# Fitting a nanobody to a Chitinophagaceae polyketide cyclase/dehydrase/lipid transport protein

How can a binder cover aromatic and aliphatic side chains without stranding the polar groups beside them? That is the problem posed by a site, formed largely of strands, on this Chitinophagaceae polyketide cyclase/dehydrase/lipid transport protein. All structures and effects on binding described here are computed, and none has been tested by experiment.

The target, possibly a single domain of the protein: MYRIFLMLMLFTGAKVNAQMTAAQKFHWDADTAAVFSVKSLPVWDLIKETGKWNEISNGYVQSVTVMGDHPNQTRVVKFADGKERKDLVAQYQPEYKMIVLKLAAPLPAGIKEGVMAFYVTNKEAGGSELRITIVVKGEDVPKAALVEELKQEAAAYLKGVSARVSGK

The starting nanobody: QVQLQESGGGLVQAGGSLRLSCAASGTIEDDFIMGWYRQAPGKQREWVAGIFFYGDTRYADFVKGRFTISRDNAKNTVFLQMNSLKPEDTAVYYCNRREFGGNDDDGPWGKGTQVTVSS

Co-folded model of the target and the binder:
Amino acid sequence: MYRIFLMLMLFTGAKVNAQMTAAQKFHWDADTAAVFSVKSLPVWDLIKETGKWNEISNGYVQSVTVMGDHPNQTRVVKFADGKERKDLVAQYQPEYKMIVLKLAAPLPAGIKEGVMAFYVTNKEAGGSELRITIVVKGEDVPKAALVEELKQEAAAYLKGVSARVSGK
Amino acid sequence: QVQLQESGGGLVQAGGSLRLSCAASGTIEDDFIMGWYRQAPGKQREWVAGIFFYGDTRYADFVKGRFTISRDNAKNTVFLQMNSLKPEDTAVYYCNRREFGGNDDDGPWGKGTQVTVSS
Repeated sequence: MYRIFLMLMLFTGAKVNAQMTAAQKFHWDADTAAVFSVKSLPVWDLIKETGKWNEISNGYVQSVTVMGDHPNQTRVVKFADGKERKDLVAQYQPEYKMIVLKLAAPLPAGIKEGVMAFYVTNKEAGGSELRITIVVKGEDVPKAALVEELKQEAAAYLKGVSARVSGK
Repeated sequence: QVQLQESGGGLVQAGGSLRLSCAASGTIEDDFIMGWYRQAPGKQREWVAGIFFYGDTRYADFVKGRFTISRDNAKNTVFLQMNSLKPEDTAVYYCNRREFGGNDDDGPWGKGTQVTVSS
């Protein structure tokens, strides 16, 4: 499966605008989104609390421990399967309703960099969108494995945020 | 390392217009966001506008409707069109860039360009 093909399959509800722009400008390994009927601020209010992402992960994340403040806040993420990962909150930009995470050392063998960007926009037709983009640099096999793991994590956040903004 | 140079400021009467430019010494196609900020004397630097790599734009509430941010990747330049200027828009204006994999607080701010709006 090619990355572009997978991206198109993931964006059936909002694919036209995001697919064209993303495919033309950047070589993302994954680019996925969810749309909501609420405006962007309620969505931002959920993700801006980087220590509470277990609450928006649809059960994928067990806990998040935060160290430090922005800029350069770090996190330890414990997943439901018992694995842990350390992240750097590399960019925390409320004016753009955007958060960029980098995987912190130690990285998986064969991986040089892992980046997840989260950003929220208002839609002109009404409602909002949370978009998650992923770039991984590394050797082909470990890169493919990490991309798949990060895609599963991203999907969990999109589902968890959708549940939180649509109901109680 | 890409350097940014702001220009286009000056003295203008209230209600007038200015167009600010931010020229980069290299390509800006890899910049995730290009933004404008301003700082008036005795005040903190505040965000004005930003443009994402895919063309989406964001504006601070105080400038919505009066300013337009744009980019020209062929010229490695970002613009801020400022219309209906008010005395409270008087400030030094700075541009900056954010790469996709970049960090907050990287690099010092440049000198900016002075905008002065007289009543």

Residues are numbered sequentially, without an antibody numbering scheme. Every change is in the binder. Each mutant is compared with the parent sequence, the best design so far, and replaces it only by improving on it.

## F32I and N103S

Binder F32, in CDR1, rests on target M98, A117 and Y119, while N103, in CDR3, hydrogen-bonds to target K102. What happens when both shrink?

Predicted binding is weaker. I32 keeps only target Y119, and S103 gives up the hydrogen bond. Either loss could be responsible.

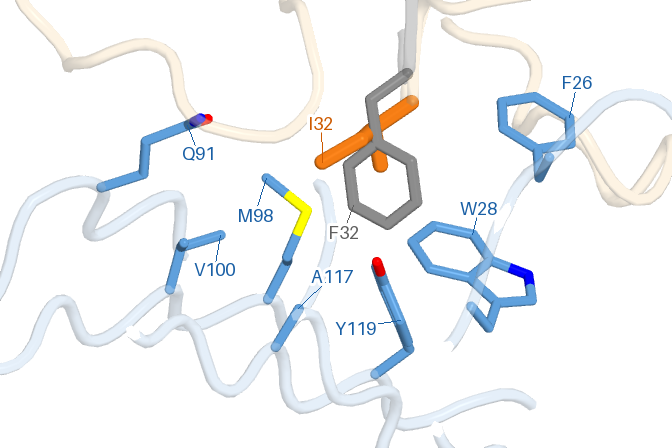
F32I near target M98, A117 and Y119, with the old side chain gray, the new one orange and target residues blue. Each close-up shows one of several predicted models, with close polar atoms joined by dashes; some don't hold up in repeat predictions, and the text doesn't count them.

## R98S and F100I

In CDR3, R98 grazes target Q91 and Q93. F100 lies against target W28, V115, A117 and V135, and its backbone bonds to Q91. Can serine and isoleucine take their places?

Predicted affinity falls sharply, and the model cannot place the binder reliably. Isoleucine may cover too little of the broad hydrophobic patch, but the serine could also contribute.

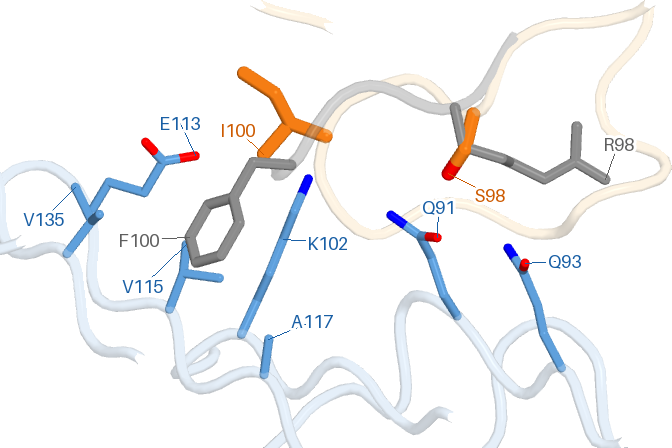
F100I and R98S with target Q91, Q93, V115, A117 and V135.

## F53M

F53, in CDR2, meets the rings of target F26 and W28. How does a flexible methionine compare?

This mutant is much less likely to bind, by the model, and has no dependable binding position. In this parent sequence, packing between aromatic rings seems important.

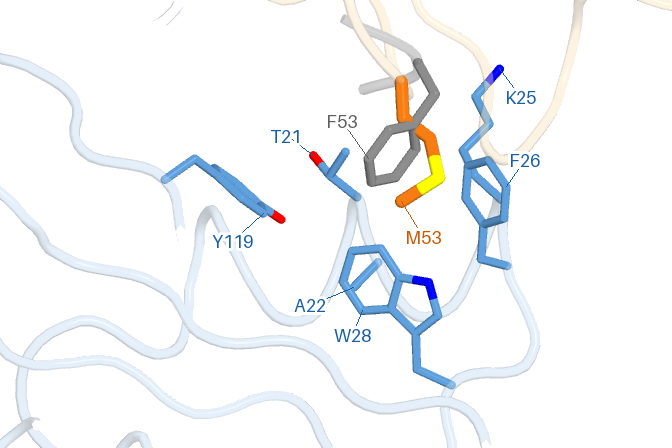
F53M beside target F26, W28 and Y119.

## F53L and F100L

Binder F53 touches target F26 and W28, and binder F100 spans target W28, V115, A117 and V135. What if both become leucine?

The modelled interaction gets far weaker, leaving the binder's placement uncertain. Leucine is hydrophobic but lacks a flat face, which may matter at either position.

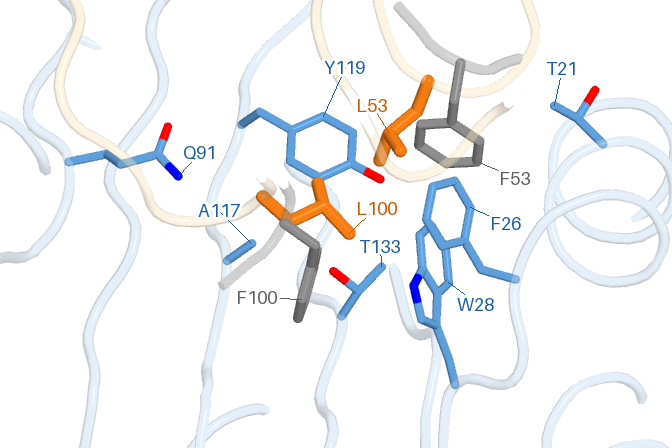
F100L and F53L with target F26, W28, A117 and Y119.

## G102K

The backbone of CDR3 residue G102 hydrogen-bonds to target Q91. What does adding a lysine side chain do?

The mutant is predicted to bind worse. The backbone bond survives and binder F32 gains target F26, but binder Y54 leaves target Y119. A positive charge near target K102 may be unfavorable, though the contacts do not establish this.

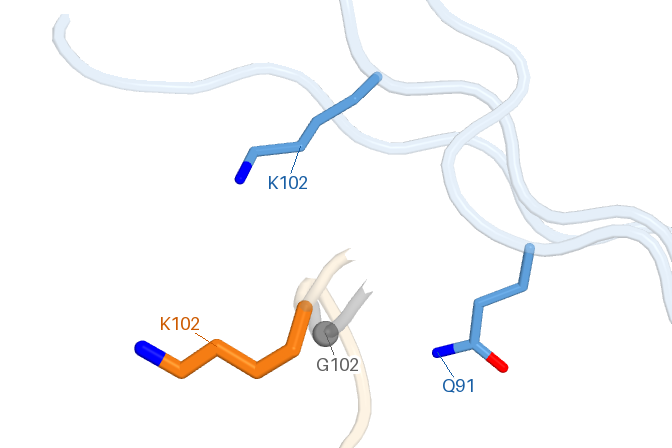
G102K next to target Q91 and K102.

## Y54R and G101L

CDR2 residue Y54 leans on target Y119, and CDR3 residue G101 bonds to target K102 through its backbone. How do arginine and leucine fare here?

Predicted binding is stronger, and this mutant becomes the parent sequence. R54 forms a salt bridge with target D31, despite the like charge of target R131 nearby. L101 keeps the backbone bond and covers target V115 and V135.

Binder F100 trades target V115 for M98 and Y119, which binder F32 releases, and binder R98 gains a hydrogen bond to target Q91. Charge pairing and added hydrophobic burial are both plausible causes.

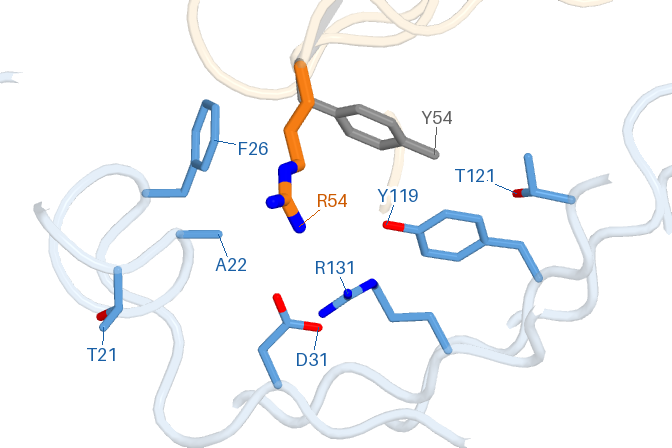
Y54R among target D31, Y119 and R131.

## L101S and D104S

Binder L101 covers target V115 and V135. D104, also in CDR3, touches target P71 and Q91, pairs backbones with A90 and hydrogen-bonds to Q93. Will serines serve instead?

Predicted affinity drops steeply, and no reliable complex emerges. Since the starting design manages with glycine at 101, losing the aspartate may matter as well as uncovering the valines.

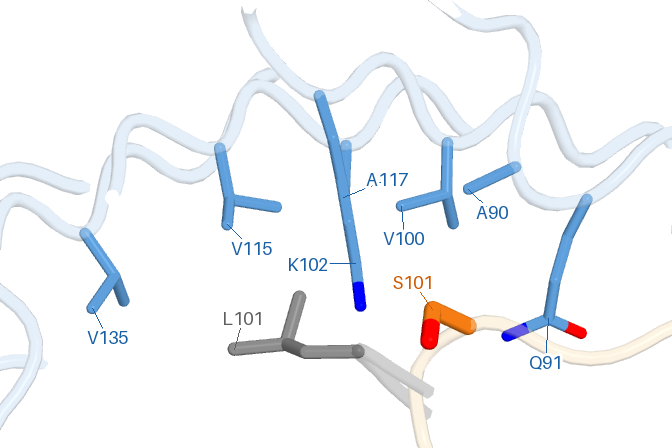
L101S with target K102, V115 and V135.

## D30L and F52D

D30, in CDR1, only brushes target F26, whereas F52, in CDR2, sits against target Y96, M98 and Y119. What follows from making the first hydrophobic and the second acidic?

The mutant is predicted to bind far worse. The binder shifts, neither new residue holds a steady contact, and binder W47, R58 and R98 lose hydrogen bonds. The likelier culprit is D52, since a carboxylate is costly to bury against nonpolar surfaces.

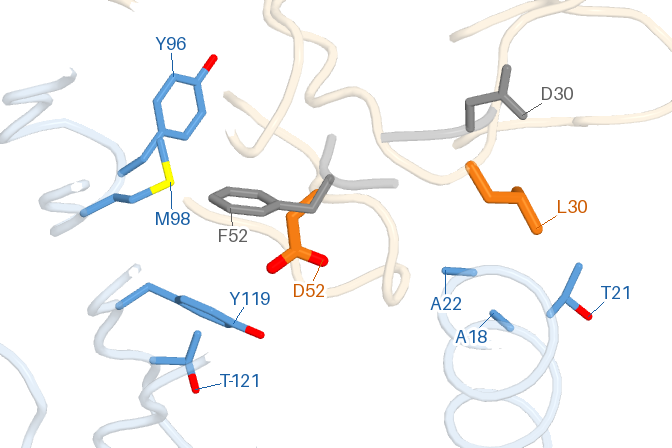
F52D and D30L with target Y96, M98 and Y119.

## R54L and R98T

Binder R54 pairs with target D31 close to target R131, and binder R98 hydrogen-bonds to target Q91. What is the effect of replacing both arginines?

Predicted binding is about the same, so the parent sequence stays. L54 finds target F26, while T98 only skims target Q91 and Q93. New packing and relief of repulsion may offset the lost polar bonds.

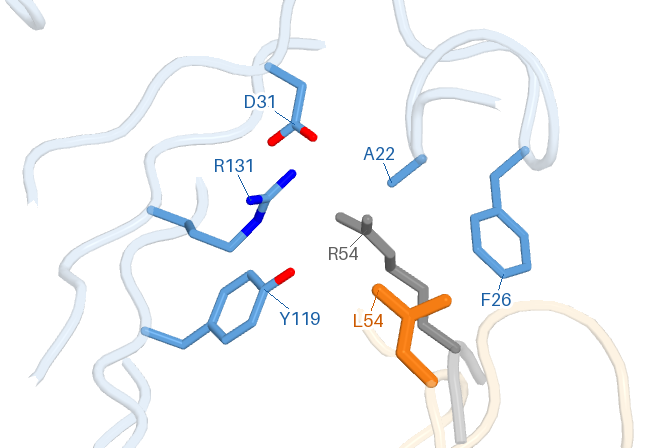
R54L near target F26, D31 and R131.

## R98S and L101M

Binder R98 bonds to target Q91, and binder L101 lies over target V115 and V135. How does the loop respond to serine and methionine?

Predicted binding is much weaker, with no trustworthy placement. Both mutants containing S98 fare poorly while the one with T98 holds level, so serine may support the loop badly. It is never tested alone, however, and methionine could fit the valines less well.

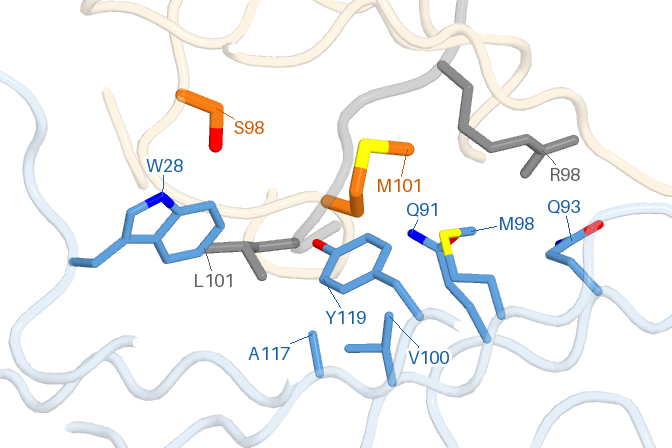
L101M and R98S with target Q91, Q93, M98 and V100.

## D30S

Binder D30 has just a glancing contact with target F26. Does serine make a difference?

Predicted affinity rises, and S30 joins the parent sequence. It touches target F26 just as lightly, so the contacts offer no explanation. Removing an unpaired charge beside a ring may help.

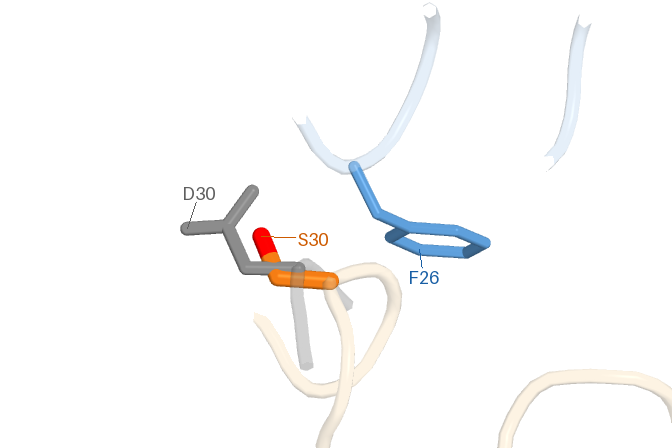
D30S beside target F26.

## F53M and G107V

Binder F53 now contacts target F26, W28 and Y119, while G107, in CDR3, has no lasting contact. What do methionine and valine do together?

The modelled interaction gets stronger, and both changes are carried forward. M53 and binder I28 settle against target H27, and binder D105 gains a hydrogen bond to target N72, although binder F100 leaves target W28.

V107 stays clear of the target but might steady CDR3. Because F53M alone was damaging earlier, its effect evidently depends on the valine or on the changes adopted in between.

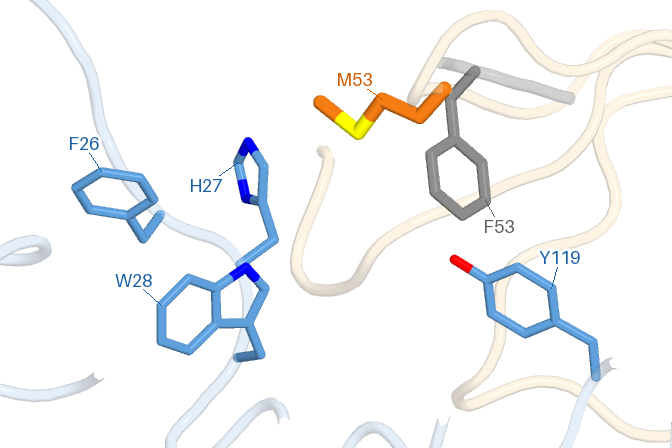
F53M with target F26, H27, W28 and Y119.

## G102S

Binder G102 still meets target Q91 through its backbone. What about a small polar side chain here?

Predicted affinity hardly moves, and glycine is kept. The backbone bond persists, while the binder loses its packing against target H27 and T133. Serine may be easier to accommodate than lysine because it is small and uncharged.

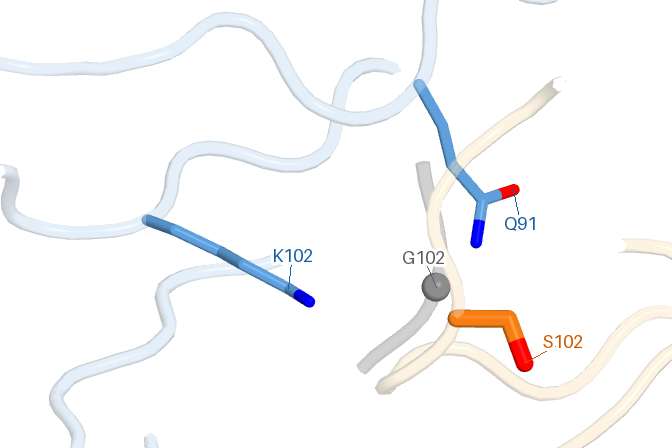
G102S next to target Q91 and K102.

## D31E and D56N

The binder's D31, in CDR1, grazes target H27 and W28, and its D56, in CDR2, touches target T121. What comes of lengthening one acid and neutralizing the other?

The mutant is about as likely to bind, by the model, and is not adopted. E31 reaches target F26 and hydrogen-bonds to target W28 and Y119, while N56 bonds to the backbone of target N122. These gains may be cancelled by lost packing on target H27 and by binder R58, which gives up its bond to target T121 and nears the positive target K97.

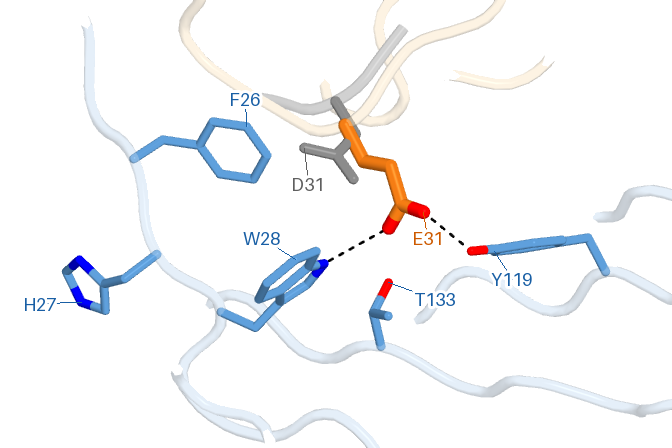
D31E with target F26, H27, W28 and Y119.

## G35L and F52Y

Binder G35, at the end of CDR1, lies just within reach of target Y96, and binder F52 presses on target Y96 and Y119. How is extra bulk received?

The modelled interaction gets much weaker. L35 reaches target Y96, but the binder moves, Y52 makes only faint contact, and binder W47 loses its hydrogen bond to Y96. Either enlargement may crowd that tyrosine.

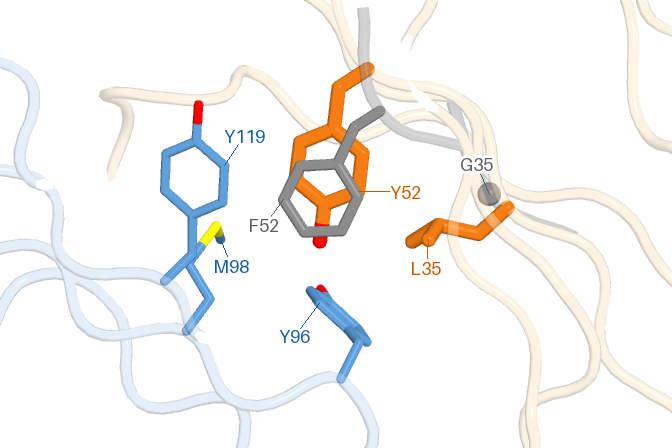
F52Y and G35L with target Y96, M98 and Y119.

## D31E and M53R

Binder D31 lightly touches target H27 and W28, and binder M53 rests on H27. What do glutamate and arginine bring?

Predicted binding is essentially unchanged, and the parent sequence stands. E31 contacts target W28, while R53 and binder I28 move from target H27 to F26. One aromatic partner seems to substitute for another.

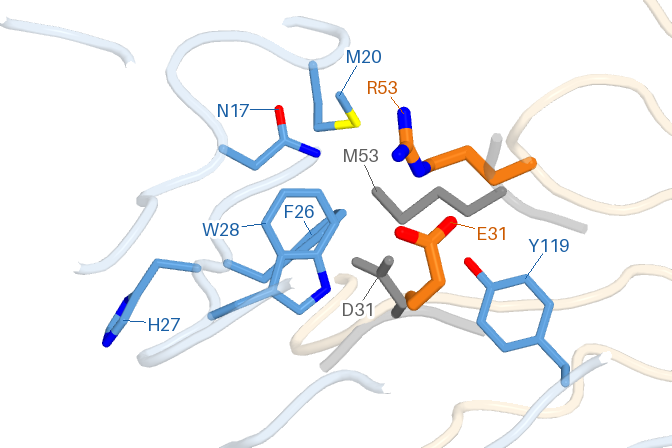
M53R and D31E with target F26, H27 and W28.

## What the predictions favor

The best design carries D30S, F53M, Y54R, G101L and G107V. It is predicted to bind far better than the start, with a confidently modelled interface.

Its sequence: QVQLQESGGGLVQAGGSLRLSCAASGTIESDFIMGWYRQAPGKQREWVAGIFMRGDTRYADFVKGRFTISRDNAKNTVFLQMNSLKPEDTAVYYCNRREFLGNDDDVPWGKGTQVTVSS

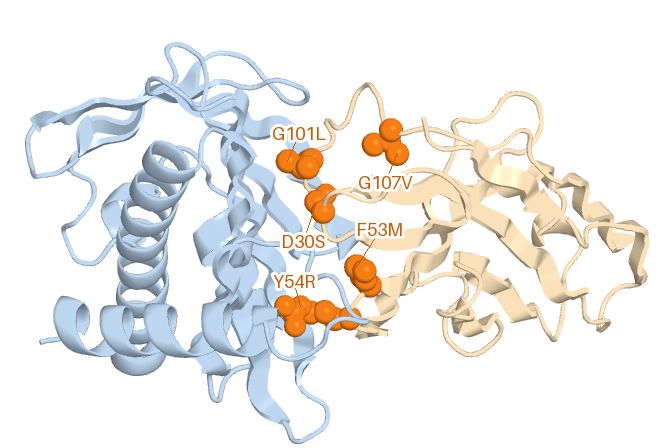
The final complex, with the target pale blue, the binder pale orange and side chains that differ from the start as orange spheres.

The predictions favor hydrophobic cover for the target's strands: binder F100 over target M98, A117 and Y119, and binder L101 over target V115 and V135. Target Y96 is held by binder I33, F52, R58 and framework W47, an arrangement that appears to suit phenylalanine at 52 and glycine at 35.

Beside this packing, CDR3 supplies hydrogen bonds to target A90, Q91, Q93 and K102, many through its backbone. The model favors keeping binder D104 and N103, with glycine or serine at 102 and serine at 30. Arginine at 54 pairs with target D31, although the mutant combining L54 with T98 does about as well. Position 53 depends on context, accepting methionine or arginine only in later designs.

The changes to avoid are lysine at 102 and, less certainly because they come in pairs, a charge at 52, extra bulk around target Y96, serine at 98 or 104, and aliphatic replacements for binder F100.